# Swapping residues in an antibody Fv against a MOSC domain protein

The target was a MOSC domain-containing protein from Intrasporangiaceae, possibly a single domain of it: MTTRVTQIHTYPVKGQPGTDLDECVVEAEGMAGDRRKKAALHLVAKSDAATTRANLVVDISADALRSFIGARLRVGDIVVGITGSARNCPGVYAEVVTSGEVHLGDVVAPVEKRTDSPIRA

The starting binder was an antibody Fv: VH: EVQLQQSGAEVVRSGASVKLSCTASGFTFTGYFIHWVKQRPEKGLEWIGWINYQGDTYYVPKFQGKATMTADTSSNTAYLQLSSLTSEDTAVYYCNAQTFNSYFPKDYWGQGTLVTVSA VL: DIVMTQSQKFMSTSVGDRVSITCKASQNVENFVAWYQQKPGQSPKLMIYSASNRYTGVPDRFTGSGSGTDFTLTISNMQSEDLADYFCQQSYDMPPTFGAGTKLELK

Predicted starting complex, target first:
């Protein structure tokens, strides 16, 4: 099964509705037009999208997404490093490894081929 | 200003365990991965594993069962416990705090802790 | 595991020289290569990340180049404080692995 980006959102102003996008430039500190936050990006599984204010919604199980903590994911033209779980909401936080553009439907895949998951810890 | 301070050198008997510490000052572990690296002169640098600020861990298979990593965010300290010590465990052990960010990477190293295993 | 090979264990050099240290990966690691400097009794220090980016505070005489499998660290205008061991490291695949190192010695 191919994992893809299903939604793209930015939140320019804290506490206000976000912007739904078909594509976005991702820079060193996060998505263009997004407010600066402690984490550059917030990714969630599709099943959790309605309950949180995430930047990227990915068509993958929540458990599988969390299994990428400590790994790099290629998302279209960008690469992100998954740093940990979000504390007060679903999903994971990420930092930008390689800047570029992200588009709806972009393939999401680990940069390295992994046979075992960090879940074993 | 920014520092990872590791615990002092250890001389321990074969078969025993030792617990090494690595304390951050000038920053907190949030958003960092704490790596542990073993160095012996003839073996070079060997990566043991990582622990993140939330307690998630990854171990290289050869160190599973040998090494146990924990972290205490309240004291900003990471720990490496080595069990069932043998002469092969005699080495300098480094902690290394890293972020993923390619534009403003952070890479801090402790000073290393020498562990010497005696018969 | 990905093997990082540094074919030169030792290199003799003089102040002012241009020195090139090579590193070969056993498979494509894209640009996920770092170079570390280590002096006797000290911890490793990051010099270059992502194959070609200088870490904070690293003098511009240090240049990283390469991608895929072949990587080079170049020191232009060698200084006495540059005498050290230099290690390449890949972080493309788990586990991260280090080259065996290249020790620079003053001629």
């Amino acid at each position: 099964m191919t994992t893809r980006v299903t939604q793209i959102h930015t939140y320019p102003v804290k506490g206000q509705p976000g912007t739904d996008l078909d594509e976005c430039v991702v820079e060193a500190e996060g998505m263009a037009g997004d407010r600066r936050k402690k984490a550059a990006l917030h990714l969630v599984a599709k099943s959790d999208a309605a309950t949180t204010r995430a930047n990227l919604v990915v068509d993958i199980s929540a458990d599988a997404l969390r299994s990428f903590i400590g790994a790099r994911l290629r998302v279209g033209d960008i690469v992100v490093g998954i740093t940990g779980s979000a504390r007060n909401c679903p999903g994971v936080y990420a930092e930008v490894v390689t800047s570029g553009e992200v588009h709806l439907g972009d393939v999401v895949a680990p940069v390295e081929k992994r046979t075992d998951s960090p879940i074993r810890a | 200003e920014v520092q990872l301070q590791q615990s002092g050198a250890e001389v321990v008997r074969s078969g025993a365990s030792v617990k090494l510490s690595c304390t951050a000052s000038g920053f907190t572990f949030t958003g960092y991965f704490i790596h542990w690296v073993k160095q012996r002169p003839e073996k070079g640098l060997e990566w043991i594993g990582w622990i993140n600020y939330q307690g998630d861990t990854y171990y290289v298979p050869k160190f599973q069962g040998k090494a146990t990593m924990t972290a205490d965010t309240s004291s900003n300290t990471a720990y490496l416990q080595l069990s069932s010590l043998t002469s092969e465990d005699t080495a300098v052990y480094y902690c290394n705090a890293q972020t993923f960010n390619s534009y403003f990477p952070k890479d801090y190293w402790g000073q290393g802790t020498l562990v010497t295993v005696s018969a | 595991d990905i093997v990082m090979t540094q074919s030169q264990k030792f290199m003799s050099t003089s102040v002012g020289d241009r020195v090139s240290i090579t590193c070969k990966a056993s498979q494509n690691v894209e640009n996920f290569v770092a170079w570390y400097q280590q002096k006797p009794g000290q911890s490793p220090k990051l010099m270059i990340y992502s194959a070609s980016n200088r870490y904070t505070g690293v003098p511009d005489r240090f240049t990283g180049s390469g991608s895929g499998t072949d990587f080079t660290l170049t020191i232009s205008n060698m200084q006495s404080e540059d005498l050290a061991d230099y290690f390449c490291q890949q972080s493309y695949d788990m586990p991260p692995t280090f080259g065996a190192g290249t020790k620079l010695e003053l001629k």

Nothing here was measured at the bench: the structures and all changes in affinity were computed. HC and LC mark the binder's heavy and light chains, each numbered sequentially rather than by an antibody scheme. Residues without either label belong to the target.

The site was a set of strands and their adjoining loops. In the starting model, HC F33 and HC W50 lay against I69 and G70, while HC F100 covered G70, A71, R72 and G81. The next residues of CDR-H3 ran along E95, V97 and S99. The light chain met R72, R74, V111 and E112.

A script chose the swaps. Each mutant was built on the best design up to that point, called the template, and compared with it.

## LC P to N at position 95

Changing P to N at LC position 95, in CDR-L3, raised predicted affinity. Neither side chain made a steady contact with the target. The differences appeared elsewhere: HC D56 now rested against I69, and LC M94 against P118. Proline restricts the backbone, so removing it may have let the loop settle differently, though that is an inference. This mutant became the template.

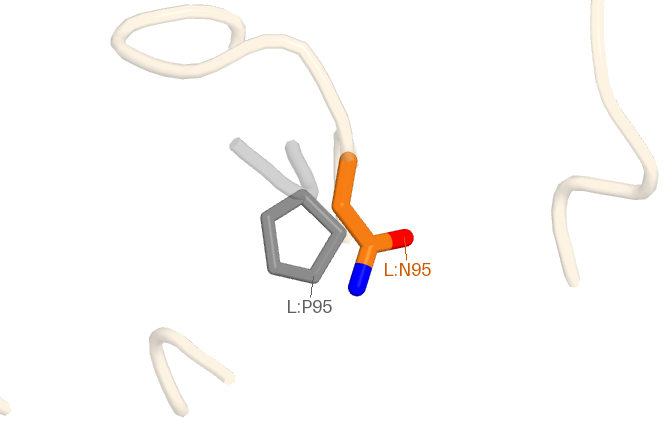
LC P to N at position 95, with no target residue near enough to draw; close-ups show the old side chain in gray, the new one in orange and target residues in blue. In every panel, a dashed line is a polar contact in that particular model; only those that persist from model to model count as bonds in the text.

## LC E to Y at position 30

Swapping E for Y at LC position 30 brought a large predicted loss. The glutamate, in CDR-L1, had formed a salt bridge with R74. Tyrosine is bulkier and uncharged, so it could not supply that pairing. The mutant had no reliable pose, which left its contacts unknown, but the missing charge was a plausible cause. The template kept LC E30.

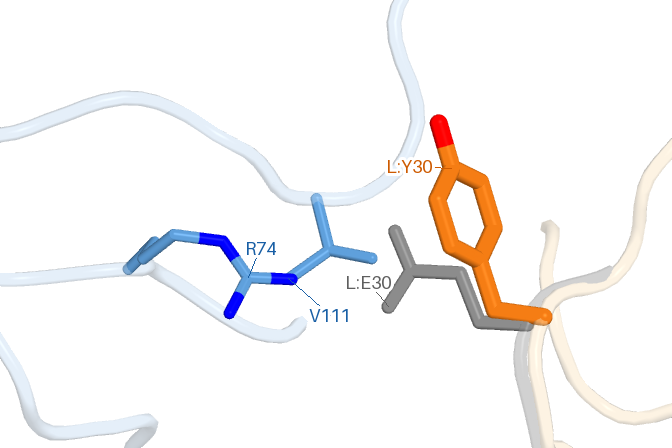
LC E to Y at position 30, overlaid on the earlier design's pose, with target R74 and V111.

## LC Y to F at position 92

Predicted affinity fell with Y to F at LC position 92. This CDR-L3 tyrosine had leaned on V111 and E112 and hydrogen-bonded to the V111 backbone. Phenylalanine kept the packing but, lacking the hydroxyl, lost the bond. Next door, LC S91 also lost one of its hydrogen bonds to R72. Leaving a purely nonpolar ring beside these polar groups may have been unfavorable, and the swap was dropped.

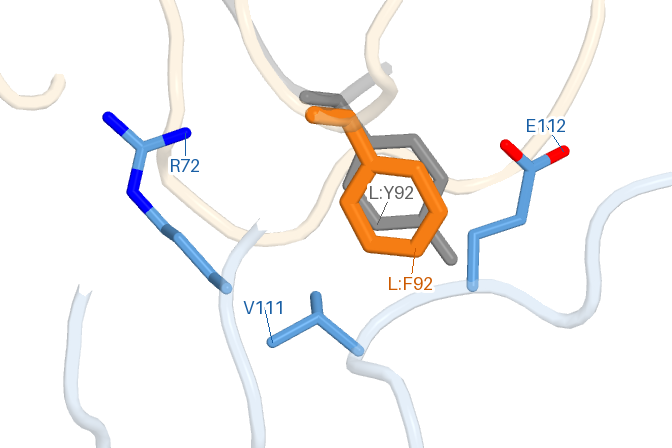
LC Y to F at position 92, with target R72, V111 and E112.

## HC D to L at position 56

With D changed to L at HC position 56, in CDR-H2, predicted affinity fell sharply. The aspartate had been touching I69, which might make leucine seem a natural partner. However, the mutant could not be placed on the target with confidence. The surroundings also included polar R66 and S85, so the position may have needed a polar or acidic group more than extra hydrophobic surface. The template was unchanged.

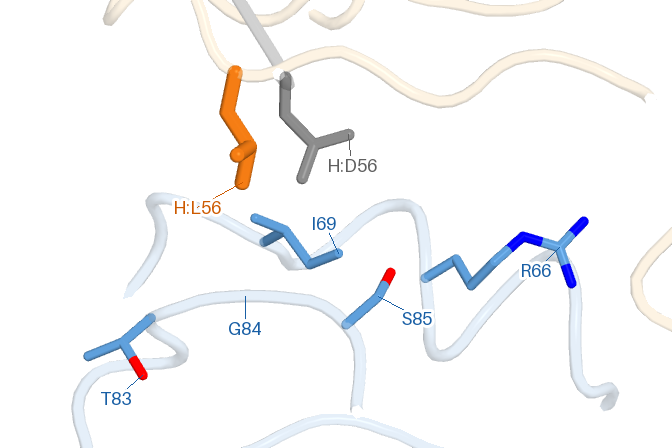
HC D to L at position 56, with target R66, I69, T83, G84 and S85.

## HC S to I at position 102

A large predicted loss followed S to I at HC position 102. The serine, in CDR-H3, had sat against V97 and hydrogen-bonded to its backbone. Isoleucine has no hydroxyl to offer a strand's backbone, and its branched side chain needs more room. Either could have mattered, and with no dependable pose for the mutant they could not be separated. Serine stayed.

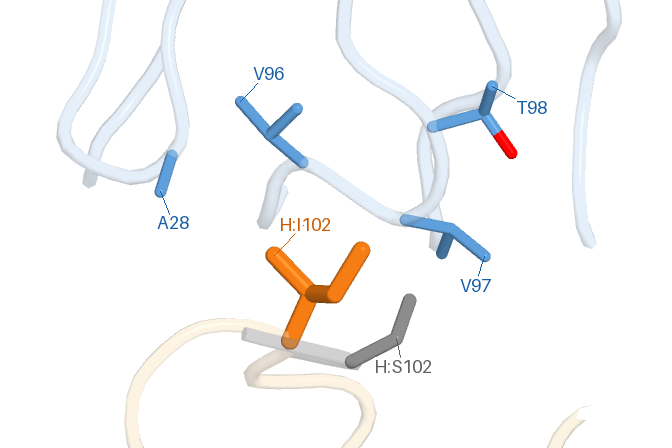
HC S to I at position 102, with target A28, V96, V97 and T98.

## LC D to T at position 93

D to T at LC position 93 gave a predicted gain. Both the old and new CDR-L3 side chains lay against E112, so the contacts alone did not explain it. Charge offered a likely reason: aspartate put one carboxylate near another, whereas threonine stayed polar without that repulsion. The swap joined LC N95 in the template.

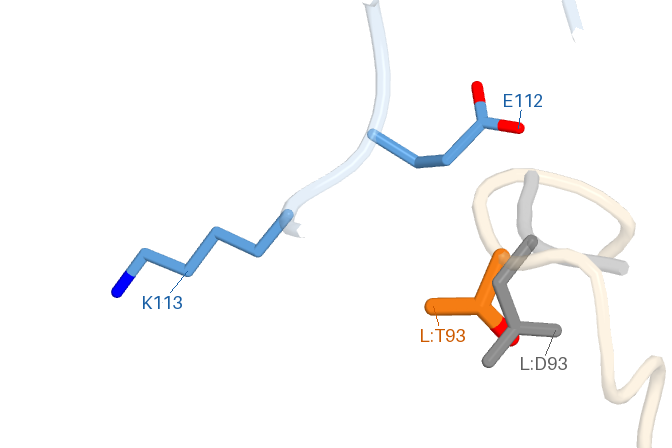
LC D to T at position 93, with target E112 and K113.

## LC Y to K at position 92

Replacing Y with K at LC position 92 left predicted affinity about level. Lysine still touched V111 but gave up the backbone hydrogen bond and the packing on E112. LC S91 again lost a hydrogen bond to R72, while LC M94 picked up a contact with A71.

Phenylalanine had lost the same hydrogen bonds and fared worse, so those bonds could not be the whole story. The new contact, or a positive charge in the vicinity of E112, may have compensated, although no salt bridge appeared. The template retained tyrosine.

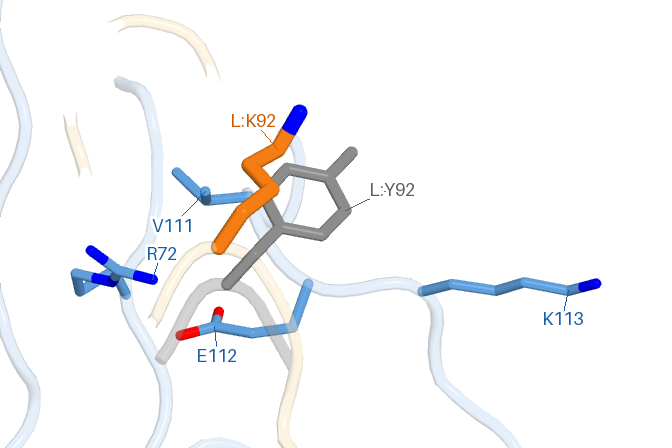
LC Y to K at position 92, with target R72, V111, E112 and K113.

## HC N to K at position 52

Predicted affinity dropped steeply for N to K at HC position 52. In the template, this CDR-H2 asparagine hydrogen-bonded to the backbone of T83. A short amide suits such a close approach to a strand, while lysine is longer and carries a charge that is costly to bury. That mismatch was only a possible explanation, since the mutant's pose was uncertain. It was not carried forward.

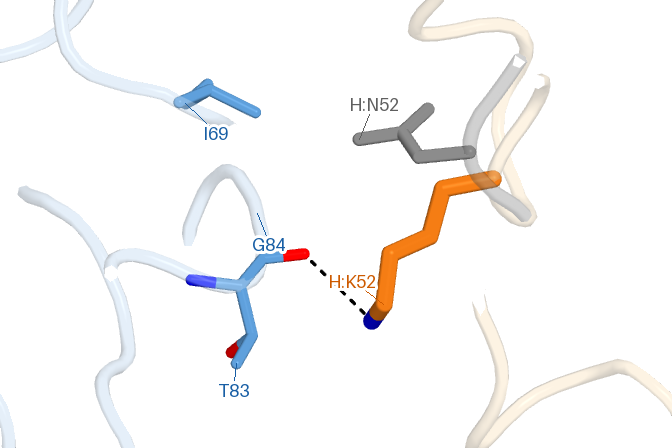
HC N to K at position 52, with target I69, T83 and G84.

## LC S to E at position 91

The S to E swap at LC position 91 lowered predicted affinity. This CDR-L3 serine had held R72 through both its backbone and its side chain. Glutamate kept the backbone hydrogen bond and replaced the other with a salt bridge, which looked attractive on paper. Perhaps fitting a larger, charged group here and stripping away its water cost more than the pairing returned. The template kept serine.

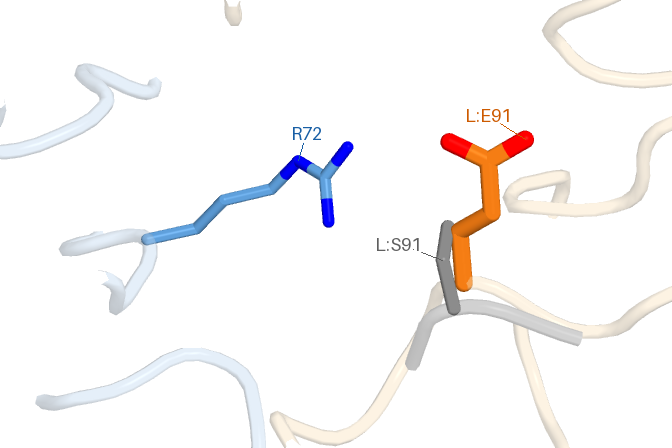
LC S to E at position 91, with target R72.

## HC D to E at position 56

Predicted affinity rose when D became E at HC position 56. Aspartate had rested on I69, whereas glutamate hydrogen-bonded to both the backbone and side chain of S85. The rest of the interface adjusted too: HC Y53 gained packing on T83 and G84, HC F100 reached T83, and HC Q54 stopped packing on G84 and S85.

The extra methylene probably let the carboxylate reach a partner that aspartate could not. That also fitted the leucine result, since leucine could make no side-chain hydrogen bonds. This mutant became the template.

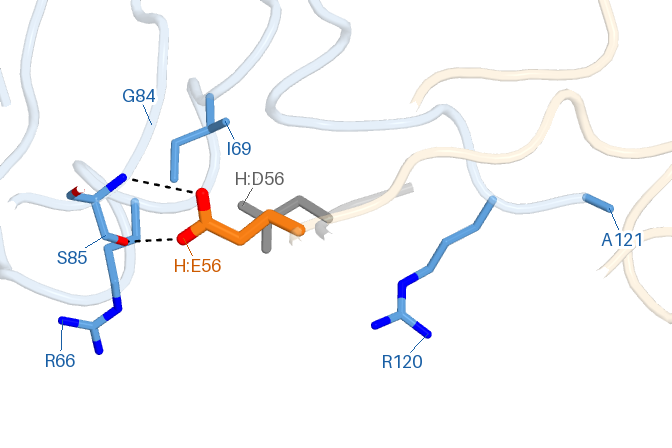
HC D to E at position 56, with nearby target residues including R66, I69, G84 and S85.

## LC M to F at position 94

M to F at LC position 94 produced a large predicted loss. The methionine, in CDR-L3, had lain over G70 and A71. Phenylalanine kept A71 but left G70, touching E112 and P118 instead. HC Y58 also gained contact with P118, and LC Y92 with K113.

Meanwhile, HC S102 lost its backbone-to-backbone hydrogen bond with V96, HC Y103 came off T98, and HC Y53 came off G84. The rigid ring may have shifted the Fv, buying contacts at the edge at the expense of the heavy chain's fit. Methionine was retained.

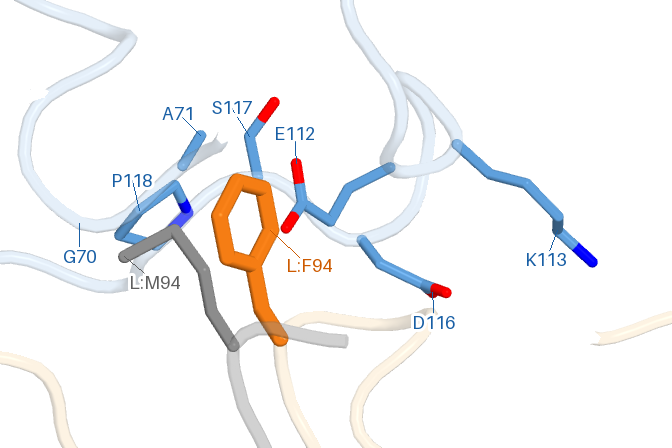
LC M to F at position 94, with nearby target residues including G70, A71, E112 and P118.

## LC E to A at position 30

Trimming E to A at LC position 30 made predicted affinity fall a long way. The R74 salt bridge vanished, and alanine had no steady contact of its own. Further away, HC Y53 lost T83 and G84, and HC F100 lost T83. Since a small replacement and a bulky one both fared badly, the common cause was probably the missing carboxylate. Glutamate remained in the template.

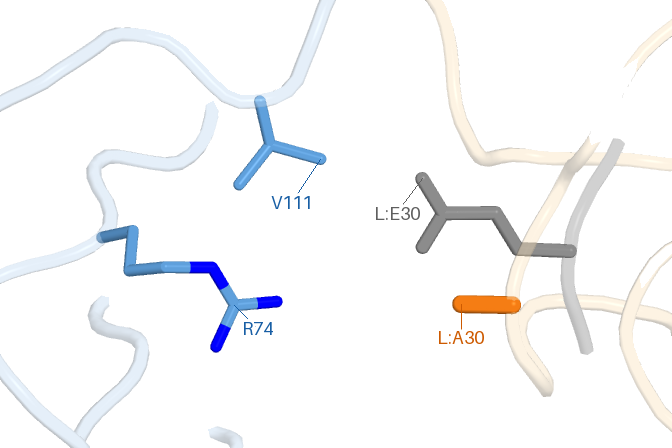
LC E to A at position 30, with target R74 and V111.

## HC F to S at position 33

For F to S at HC position 33, the predicted loss was large. This CDR-H1 ring had covered G70 and T83. Glycine has no side chain, which lets an aromatic ring lie close against the strand. Serine would likely leave that surface uncovered, although the mutant gave no trustworthy pose to confirm it. The swap was discarded.

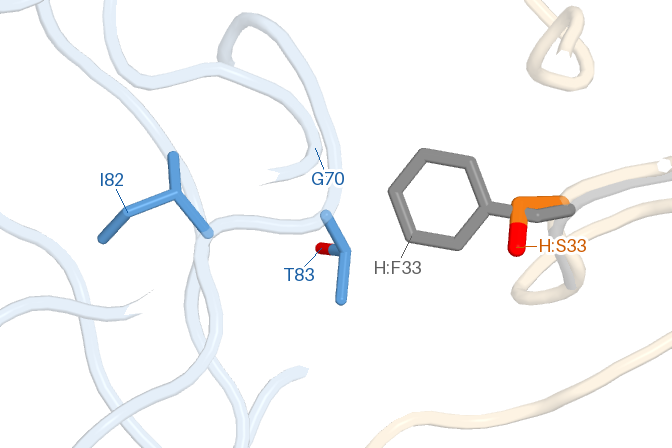
HC F to S at position 33, with target G70, I82 and T83.

## LC F to W at position 32

Going from F to W at LC position 32 reduced predicted affinity. The CDR-L1 phenylalanine had packed against R72 and V111, and tryptophan kept both while adding V79 and V97. However, HC S102 lost its backbone bond with V96, HC Y103 lost T98, and HC Y53 lost T83. As at LC position 94, a bigger side chain may have gained local contact by displacing the heavy chain. The template kept phenylalanine.

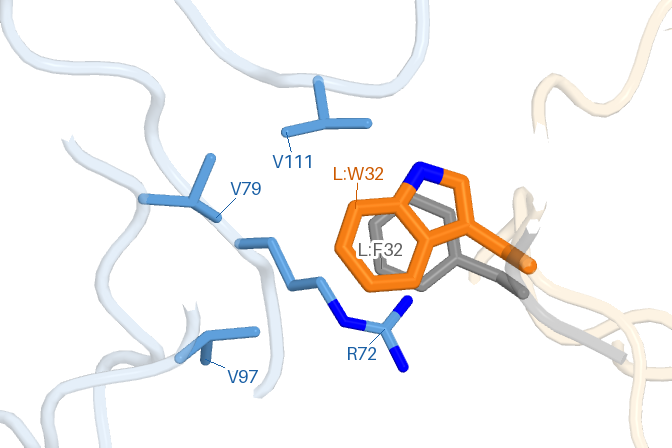
LC F to W at position 32, with target R72, V79, V97 and V111.

## The resulting design

The best design overall: VH: EVQLQQSGAEVVRSGASVKLSCTASGFTFTGYFIHWVKQRPEKGLEWIGWINYQGETYYVPKFQGKATMTADTSSNTAYLQLSSLTSEDTAVYYCNAQTFNSYFPKDYWGQGTLVTVSA VL: DIVMTQSQKFMSTSVGDRVSITCKASQNVENFVAWYQQKPGQSPKLMIYSASNRYTGVPDRFTGSGSGTDFTLTISNMQSEDLADYFCQQSYTMNPTFGAGTKLELK

It carried three swaps: P to N at LC position 95, D to T at LC position 93, and D to E at HC position 56. Its predicted affinity was far above that of the starting Fv, though the modelled interface was only moderately confident.

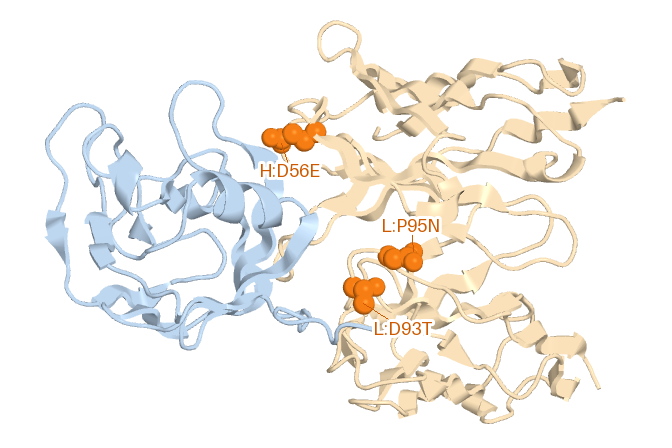
The whole final complex, with the target in pale blue, the binder in pale orange and the side chains that differ from the start as orange spheres.

## What this target wants

The predictions favored aromatic cover on the strand surface around G70 and T83, supplied by HC F33 alongside the untested HC W50 and HC F100. They also favored short polar side chains at close approaches: HC N52 at the T83 backbone, HC S102 at the V97 backbone, and LC S91 at R72.

Acidic residues were favored in particular places, with glutamate at LC position 30 for R74 and at HC position 56 for S85. Beside E112, neutral threonine did better than aspartate at LC position 93. LC position 92 accepted tyrosine or lysine more readily than phenylalanine, and asparagine outdid proline at LC position 95 without steadily touching the target.

The predictions argued against hydrophobic replacements for the polar residues at HC positions 56 and 102, long charged side chains at HC position 52 or LC position 91, and extra bulk in place of LC F32 or LC M94. A new contact or salt bridge was not enough by itself, and bigger rings were disfavored where they came with a looser fit of CDR-H3 along V96 to T98.